# Nanobody mutations at the surface of a GNAT acetyltransferase domain

Target, an acetyltransferase (GNAT) domain-containing protein from Pseudomonadota: MNVRNNGFVPAAVLLRPAEVVDVDGMVQCVQMAYQHFVARIGQPPAPMLDDYARLIHERMVFVAMAASTVAGVLVLRETDEGFLLDNVAVHPTYQRQGIGKMLLDHAEQCALAAGHDSIFLYTNELMVENRYLYARIGYREYDRRTEQGLSRIYMRKHLVAV

Starting nanobody, the first baseline: QVQLQESGGGLVQAGGSLRLSCAASAANFRIDFLGWYRQAPGKERAAAAAAAAGGGTYAADSVKGRFTISRDNAKNTVYLQMNSLKPEDTAVYYCAAILDVYDLRLYWGQGTQVTVSS

Modelled complex:
């Protein structure tokens, strides 16, 4: 599109901690965001099977709200290996509106607020695009592991307090 | 609103070559990442070869040295040159792109069949 985009998220999008009332919207958002992977890999990826009502109590969970619709989901967790970006999903209808950046920037701020100087993630080796995508955001691969029969690539982004 | 259209598939004998094309409906190659993925019968769809706008490339071990990805900006088209084809290269080949890294997804073409006979 050749129309000038000044890069801001519309004022109607609100990022906040998830609440139990959001669970159905979160499930729908994740289902829509991940449905392409079912056709590609022949099974639902783990985020599509998670119990979001339980995750709200056990992890740091946020929603990006477009009016009454859950347009994005973010799940974060402190682990023995660092601050984990556990899941990030953007509802396909709300893509190209800056929501992915909003969620990823918030994840970094949460990691800094929790006292970490880095944030990490892991991704399936077969999702080659994720290596490129997260590298462009500033992550760098630091490990590869076979876990539960899955080949995973571990990536970490070092953070600078602003 | 991107549309990716693959062409150039078909039947070829082992040892032969094919060139696949992916025409993007976007006006140019400002697409940062472009990859060719393939799905053989009964298998998962996997990356075969990919190129980033900054010059980084990827090729699966099974195709290294045989497949080359390239771009023609004047035609808004990217190509996969497939040489020394083997029966195990038989698959539907899909072009896929990242438009914005913050979309957190690939955009896919419709696929084109490549069949390599022994």
């Amino acid at each position: 599109m050749n129309v000038r985009n000044n890069g801001f998220v519309p004022a109607a999008v609100l990022l906040r901690p998830a609440e139990v009332v959001d669970v159905d919207g979160m499930v729908q958002c994740v289902q829509m965001a991940y449905q392409h992977f079912v056709a590609r890999i022949g099974q639902p990826p783990a985020p599509m099977l998670d119990d979001y009502a339980r995750l709200i109590h056990e992890r740091m969970v946020f929603v990006a709200m477009a009016a009454s619709t859950v347009a994005g989901v973010l799940v974060l967790r402190e682990t023995d290996e660092g601050f984990l970006l556990d899941n990030v999903a953007v509802h396909p209808t709300y893509q190209r509106q800056g929501i992915g950046k909003m969620l990823l920037d918030h994840a970094e701020q949460c990691a800094l607020a929790a006292g970490h100087d880095s944030i990490f993630l892991y991704t399936n080796e077969l999702m080659v695009e994720n290596r490129y995508l997260y590298a462009r955001i500033g992550y760098r691969e630091y490990d590869r592991r076979t876990e539960q029969g899955l080949s995973r690539i571990y990536m970490r982004k070092h953070l600078v307090a602003v | 609103q991107v549309q990716l259209q693959e062409s150039g598939g078909g039947l070829v004998q082992a040892g032969g070559s094919l060139r696949l094309s992916c025409a993007a409906s976007a006006a140019n190659f400002r697409i940062d990442f472009l990859g060719w993925y393939r799905q053989a019968p009964g298998k998962e769809r996997a990356a075969a070869a990919a190129a980033a706008a900054g010059g980084g490339t990827y090729a699966a071990d099974s195709v290294k040295g045989r497949f080359t990805i390239s771009r023609d900006n004047a035609k808004n088209t990217v190509y996969l040159q497939m040489n020394s084809l083997k029966p195990e290269d038989t698959a539907v080949y899909y072009c896929a792109a990242i438009l914005d890294v913050y979309d957190l997804r690939l955009y896919w073409g419709q696929g084109t069949q490549v069949t390599v006979s022994s």

The site is largely helical. It includes the target's Val128, Glu129, Tyr132, Leu133 and Arg136, facing the binder's CDRs, and its Gln95–Arg96 loop and Leu104, facing CDR3. The nanobody framework meets target Arg40 and Ile41. Numbering is sequential along each chain. All structures and binding outcomes are computed, and none has been measured.

## 1. D32L + A52D + D100I

If the binder takes on D32L + A52D + D100I, its engagement will likely be greatly impaired. No reliable complex emerges. Leucine cannot keep Asp32's salt bridge to target Arg136, and Asp52 puts a charge where alanine lay against target Tyr132; either may contribute.

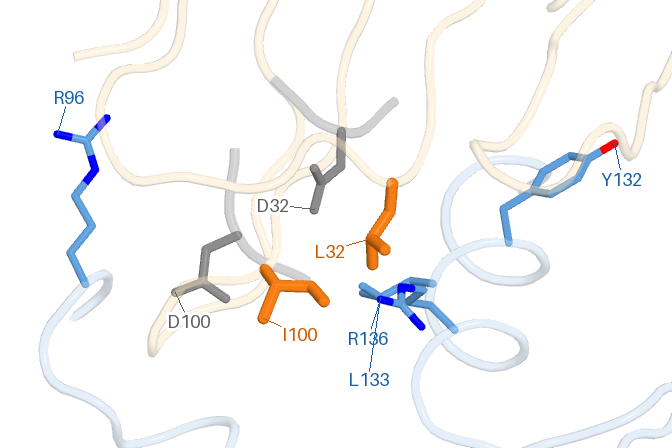
D32L and D100I with target Arg96, Tyr132 and Arg136; in all close-ups, old side chains are gray, new ones orange and target residues blue. In every panel, a dashed line is a polar contact in that particular model; only those that persist from model to model count as bonds in the text.

## 2. D100Y + L104D

D100Y + L104D carries a large predicted affinity loss. The mutant cannot be placed with confidence. Binder Leu104 rests on target Val88 and Leu133, where burying a carboxylate is probably costly, although Tyr100 is not tested separately.

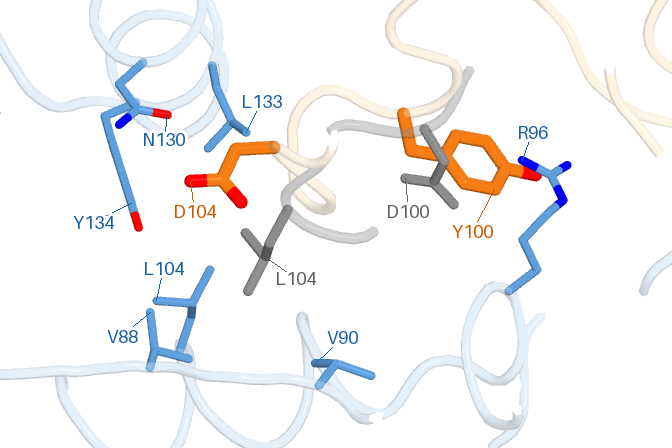
L104D and D100Y, laid onto the baseline pose, with target Val88, Arg96 and Leu133.

## 3. D32E + G54D

All told, D32E + G54D is predicted to bind more strongly. Glu32 keeps the salt bridge to target Arg136 and adds side-chain and backbone hydrogen bonds to target Tyr132, plausibly helped by its longer reach. Asp54 only grazes that tyrosine. Both mutations enter the baseline.

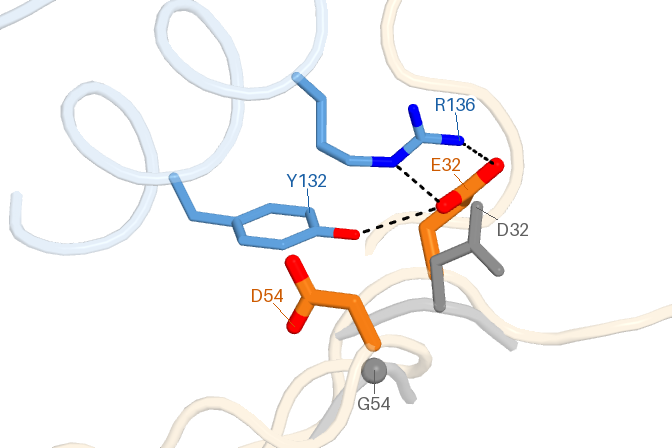
D32E and G54D with target Tyr132 and Arg136.

## 4. Y102F + L106I

Versus the baseline, Y102F + L106I is expected to bind far worse. Its pose is uncertain. In the baseline, Tyr102 lies against target Gly100, Lys101, Leu104 and Ile137, and Leu106 against target Glu129. Those contacts do not explain why removing a hydroxyl and shifting a branch cost so much.

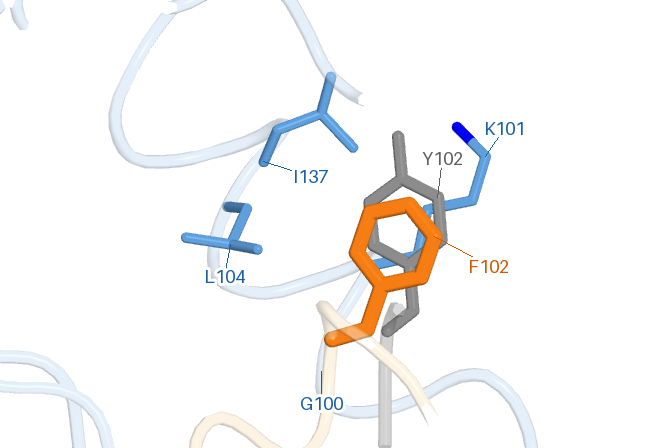
Y102F with target Gly100, Lys101, Leu104 and Ile137.

## 5. F29R + E32D + D54G

Predicted affinity for F29R + E32D + D54G declines steeply from the baseline. No dependable pose is found. The reversions remove Glu32 and Asp54, leaving the starting sequence plus F29R. Because the start does form a modelled interface, Arg29 is implicated too. Phe29 has no steady target contact, so the effect may act through CDR1 shape.

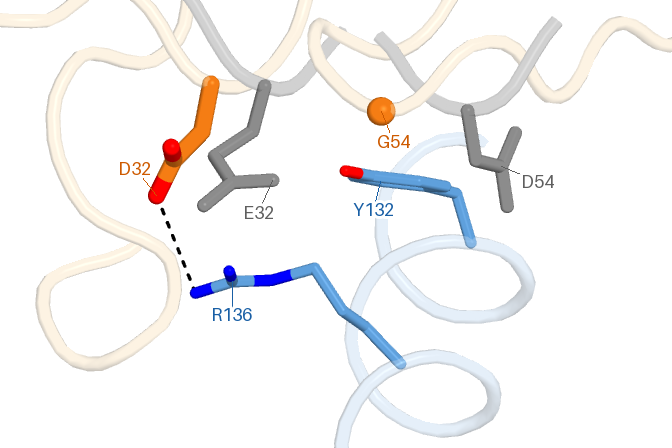
E32D and D54G with target Tyr132 and Arg136.

## 6. A53I + G56T + I98L

Built from the baseline, A53I + G56T + I98L is the stronger predicted binder. Leu98 keeps isoleucine's contact with target Tyr132 and also reaches target Leu133, while binder Leu104 shifts from that leucine to the target's own Leu104. Ile53 and Thr56 make little or no contact. Better hydrophobic packing is a plausible cause, though no mutation is isolated. All three are carried forward.

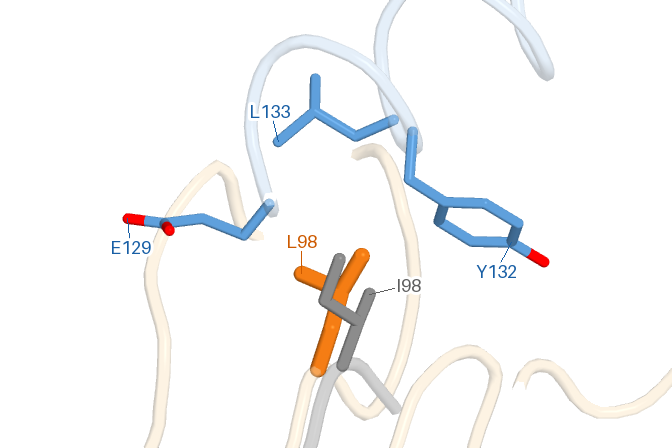
I98L with target Glu129, Tyr132 and Leu133.

## 7. R30I + A52G + V101F

With R30I + A52G + V101F, engagement will likely be much weaker. Val101 fits against target Leu133, Arg136 and Ile137, whereas Phe101 lies against target Arg96, suggesting that the ring is too bulky for the original spot. Gly52 and Leu98 no longer pack against target Tyr132. Ile30 removes a positive charge near target Arg136, without rescuing the mutant.

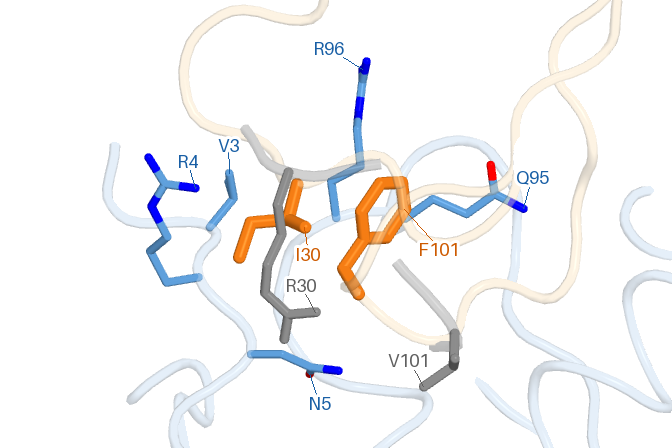
V101F and R30I with target Arg4, Gln95 and Arg96, the old binder laid onto the new pose.

## 8. L98F + Y102I + L106S

L98F + Y102I + L106S brings a predicted loss of affinity. Ile102 retains target Gly100 and Leu104 but misses Lys101 and Ile137, as might be expected of a smaller side chain. Phe98 trades target Tyr132 for Glu129, which Ser106 leaves. Binder Glu32 also loses its hydrogen bonds to target Tyr132.

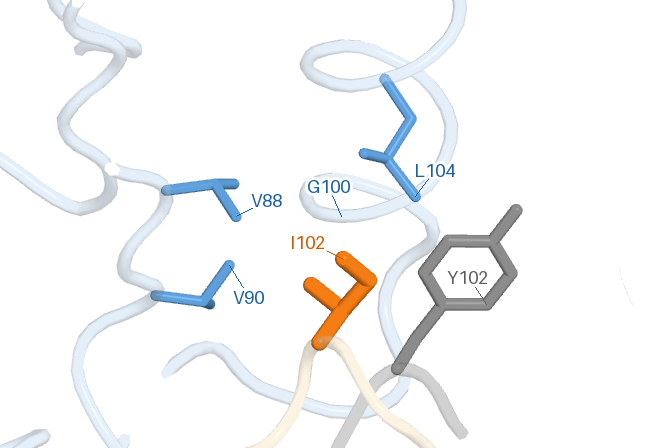
Y102I with target Val88, Gly100 and Leu104, the old binder laid onto the new pose.

## 9. E32R + V101P

Overall, E32R + V101P is modelled to bind far more weakly. Arg32 replaces the salt bridge to target Arg136 with likely repulsion and gives up the hydrogen bonds to target Tyr132. Pro101 only brushes target Leu133, abandoning valine's packing. Either change could account for the decline.

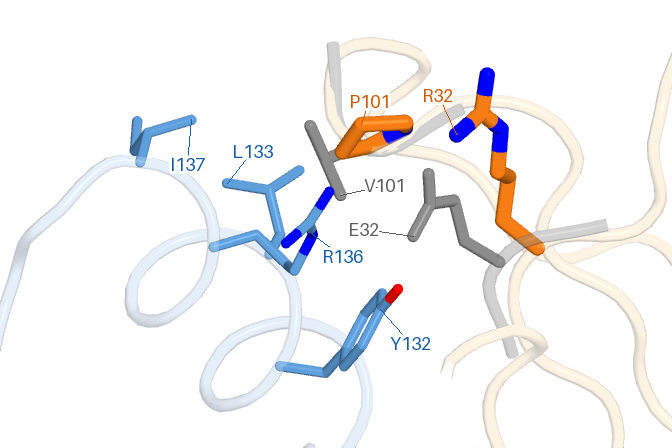
V101P and E32R with target Tyr132, Leu133, Arg136 and Ile137.

## 10. R30I + A52G + R105Y

Against the baseline, R30I + A52G + R105Y is predicted to bind about equally well. Tyr105 exchanges arginine's hydrogen bond to target His36 for one to Gln35, and packs against target Ala33, Pro92 and Gln95. R30I and A52G also occur in mutant 7, which points to V101F as the main liability there, unless Tyr105 compensates here. The baseline is unchanged.

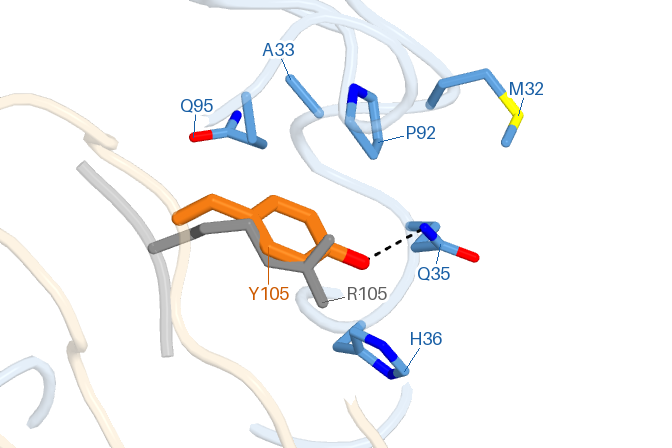
R105Y with target Ala33, Gln35, His36, Pro92 and Gln95.

## 11. F33M + L106W

For F33M + L106W, computed affinity falls well below the baseline. Phe33 spans target Val128, Glu129 and Tyr132; the flexible Met33 keeps only Tyr132 and turns toward Arg136. Trp106 hydrogen-bonds to the backbone of target Glu129, but binder Tyr37 loses its hydrogen bond to that residue, as Glu32 does with target Tyr132. The pair appears to unsettle the surrounding polar network.

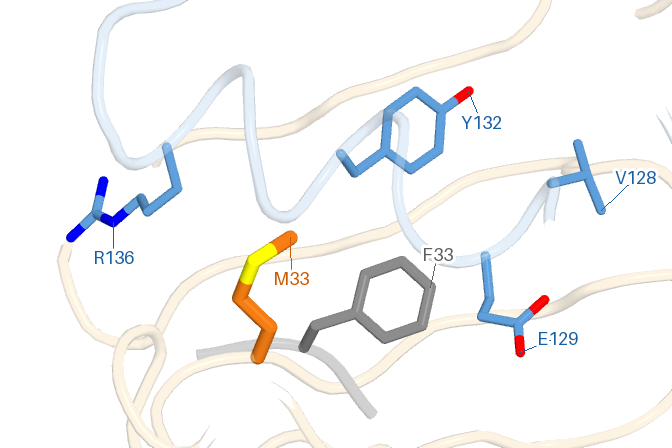
F33M with target Val128, Glu129, Tyr132 and Arg136.

## 12. F29S + V101L + R105Y

Derived from the baseline, F29S + V101L + R105Y is predicted to be neither appreciably stronger nor weaker. Leu101 preserves valine's contacts with target Leu133, Arg136 and Ile137, consistent with a preference for aliphatic side chains. Tyr105 hydrogen-bonds to target Gln35 and His36, while binder Asp103 loses its salt bridge to target Arg96. Ser29 makes no steady contact. The mutations are not retained.

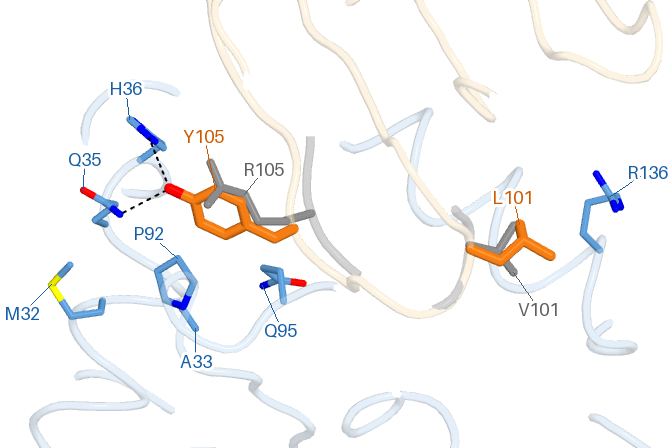
R105Y and V101L with target Gln35, His36, Pro92, Gln95 and Arg136.

## 13. F33V + L106I + Y107G

If the binder acquires F33V + L106I + Y107G, its engagement is expected to suffer severely. The modelled placement is unreliable. Valine is probably too short to cover Phe33's patch around target Tyr132, and Gly107 may loosen CDR3. L106I also occurs in mutant 4, making it a shared suspect.

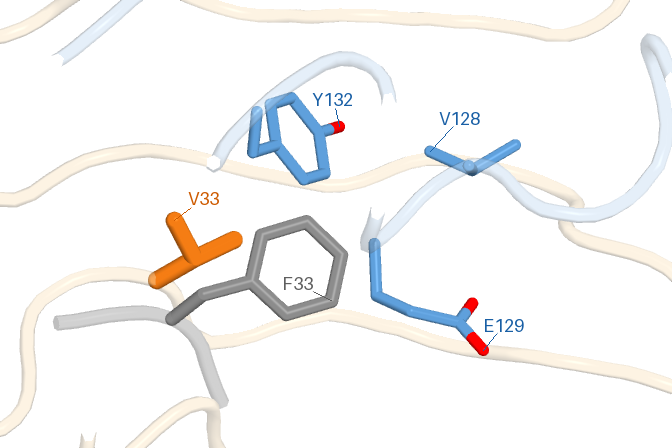
F33V with target Val128, Glu129 and Tyr132.

## 14. R30K + F33Y + D100L

R30K + F33Y + D100L leaves predicted affinity essentially unchanged. Tyr33 keeps an aromatic ring against target Glu129 and Tyr132, though it loses Val128. Leu100 packs against target Arg96, whose salt bridge with binder Asp103 gives way to a hydrogen bond from that aspartate to the target backbone. Lys30 makes no steady contact. The baseline stands.

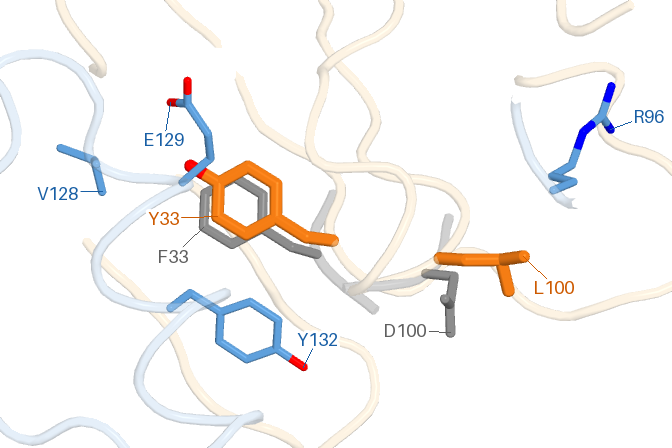
F33Y and D100L with target Arg96, Val128, Glu129 and Tyr132.

## 15. L99D + L106M

Taken together, L99D + L106M is predicted to bind much more weakly. Asp99 gains a salt bridge to target Arg96, and Met106 still touches target Glu129. However, Val101 loses target Ile137, and binder Leu104 moves from target Leu104 to Leu133. CDR3 may be displaced, but these shifts only partly explain so large a decline.

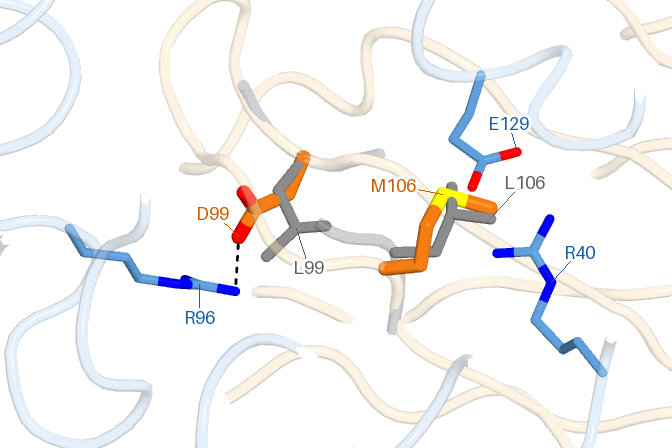
L106M and L99D with target Arg40, Arg96 and Glu129.

## What the predictions favor

The best design is mutant 6, which carries D32E + A53I + G54D + G56T + I98L and is predicted to bind better than the start.

Final sequence: QVQLQESGGGLVQAGGSLRLSCAASAANFRIEFLGWYRQAPGKERAAAAAAAIDGTTYAADSVKGRFTISRDNAKNTVYLQMNSLKPEDTAVYYCAALLDVYDLRLYWGQGTQVTVSS

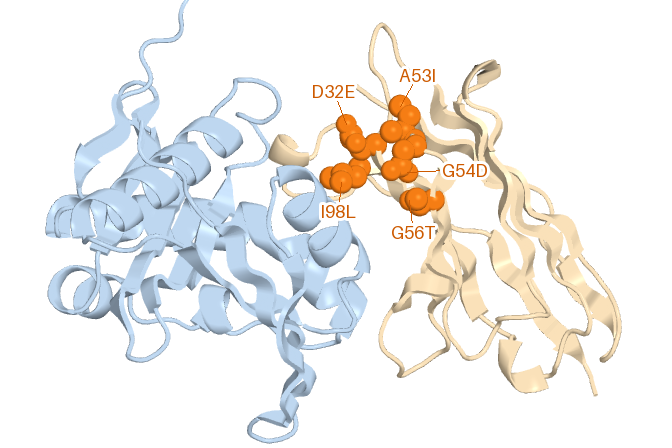
The final complex, with the target in pale blue, the binder in pale orange and side chains that differ from the start as orange spheres.

Because the mutations come in groups, the preferences are inferences. Around target Tyr132 and Arg136, the predictions favor glutamate at binder position 32, an aromatic ring at 33 and leucine at 98. In CDR3, they favor valine or leucine at 101 against target Leu133 and Ile137, tyrosine at 102 beside target Gly100 and Lys101, and leucine at 104 against target Val88. Binder Asp103 and framework residues Tyr37, Glu44, Arg45 and Trp108 also carry the interface but remain unvaried. Position 105 accepts arginine or tyrosine, and 30 is permissive.

The predictions argue against arginine at binder positions 29 or 32, phenylalanine or proline at 101, and a charge at 104. Leu106 is best kept, since every mutant that replaces it is predicted to bind worse. An added salt bridge, such as that of binder Asp99, does not by itself ensure a better design.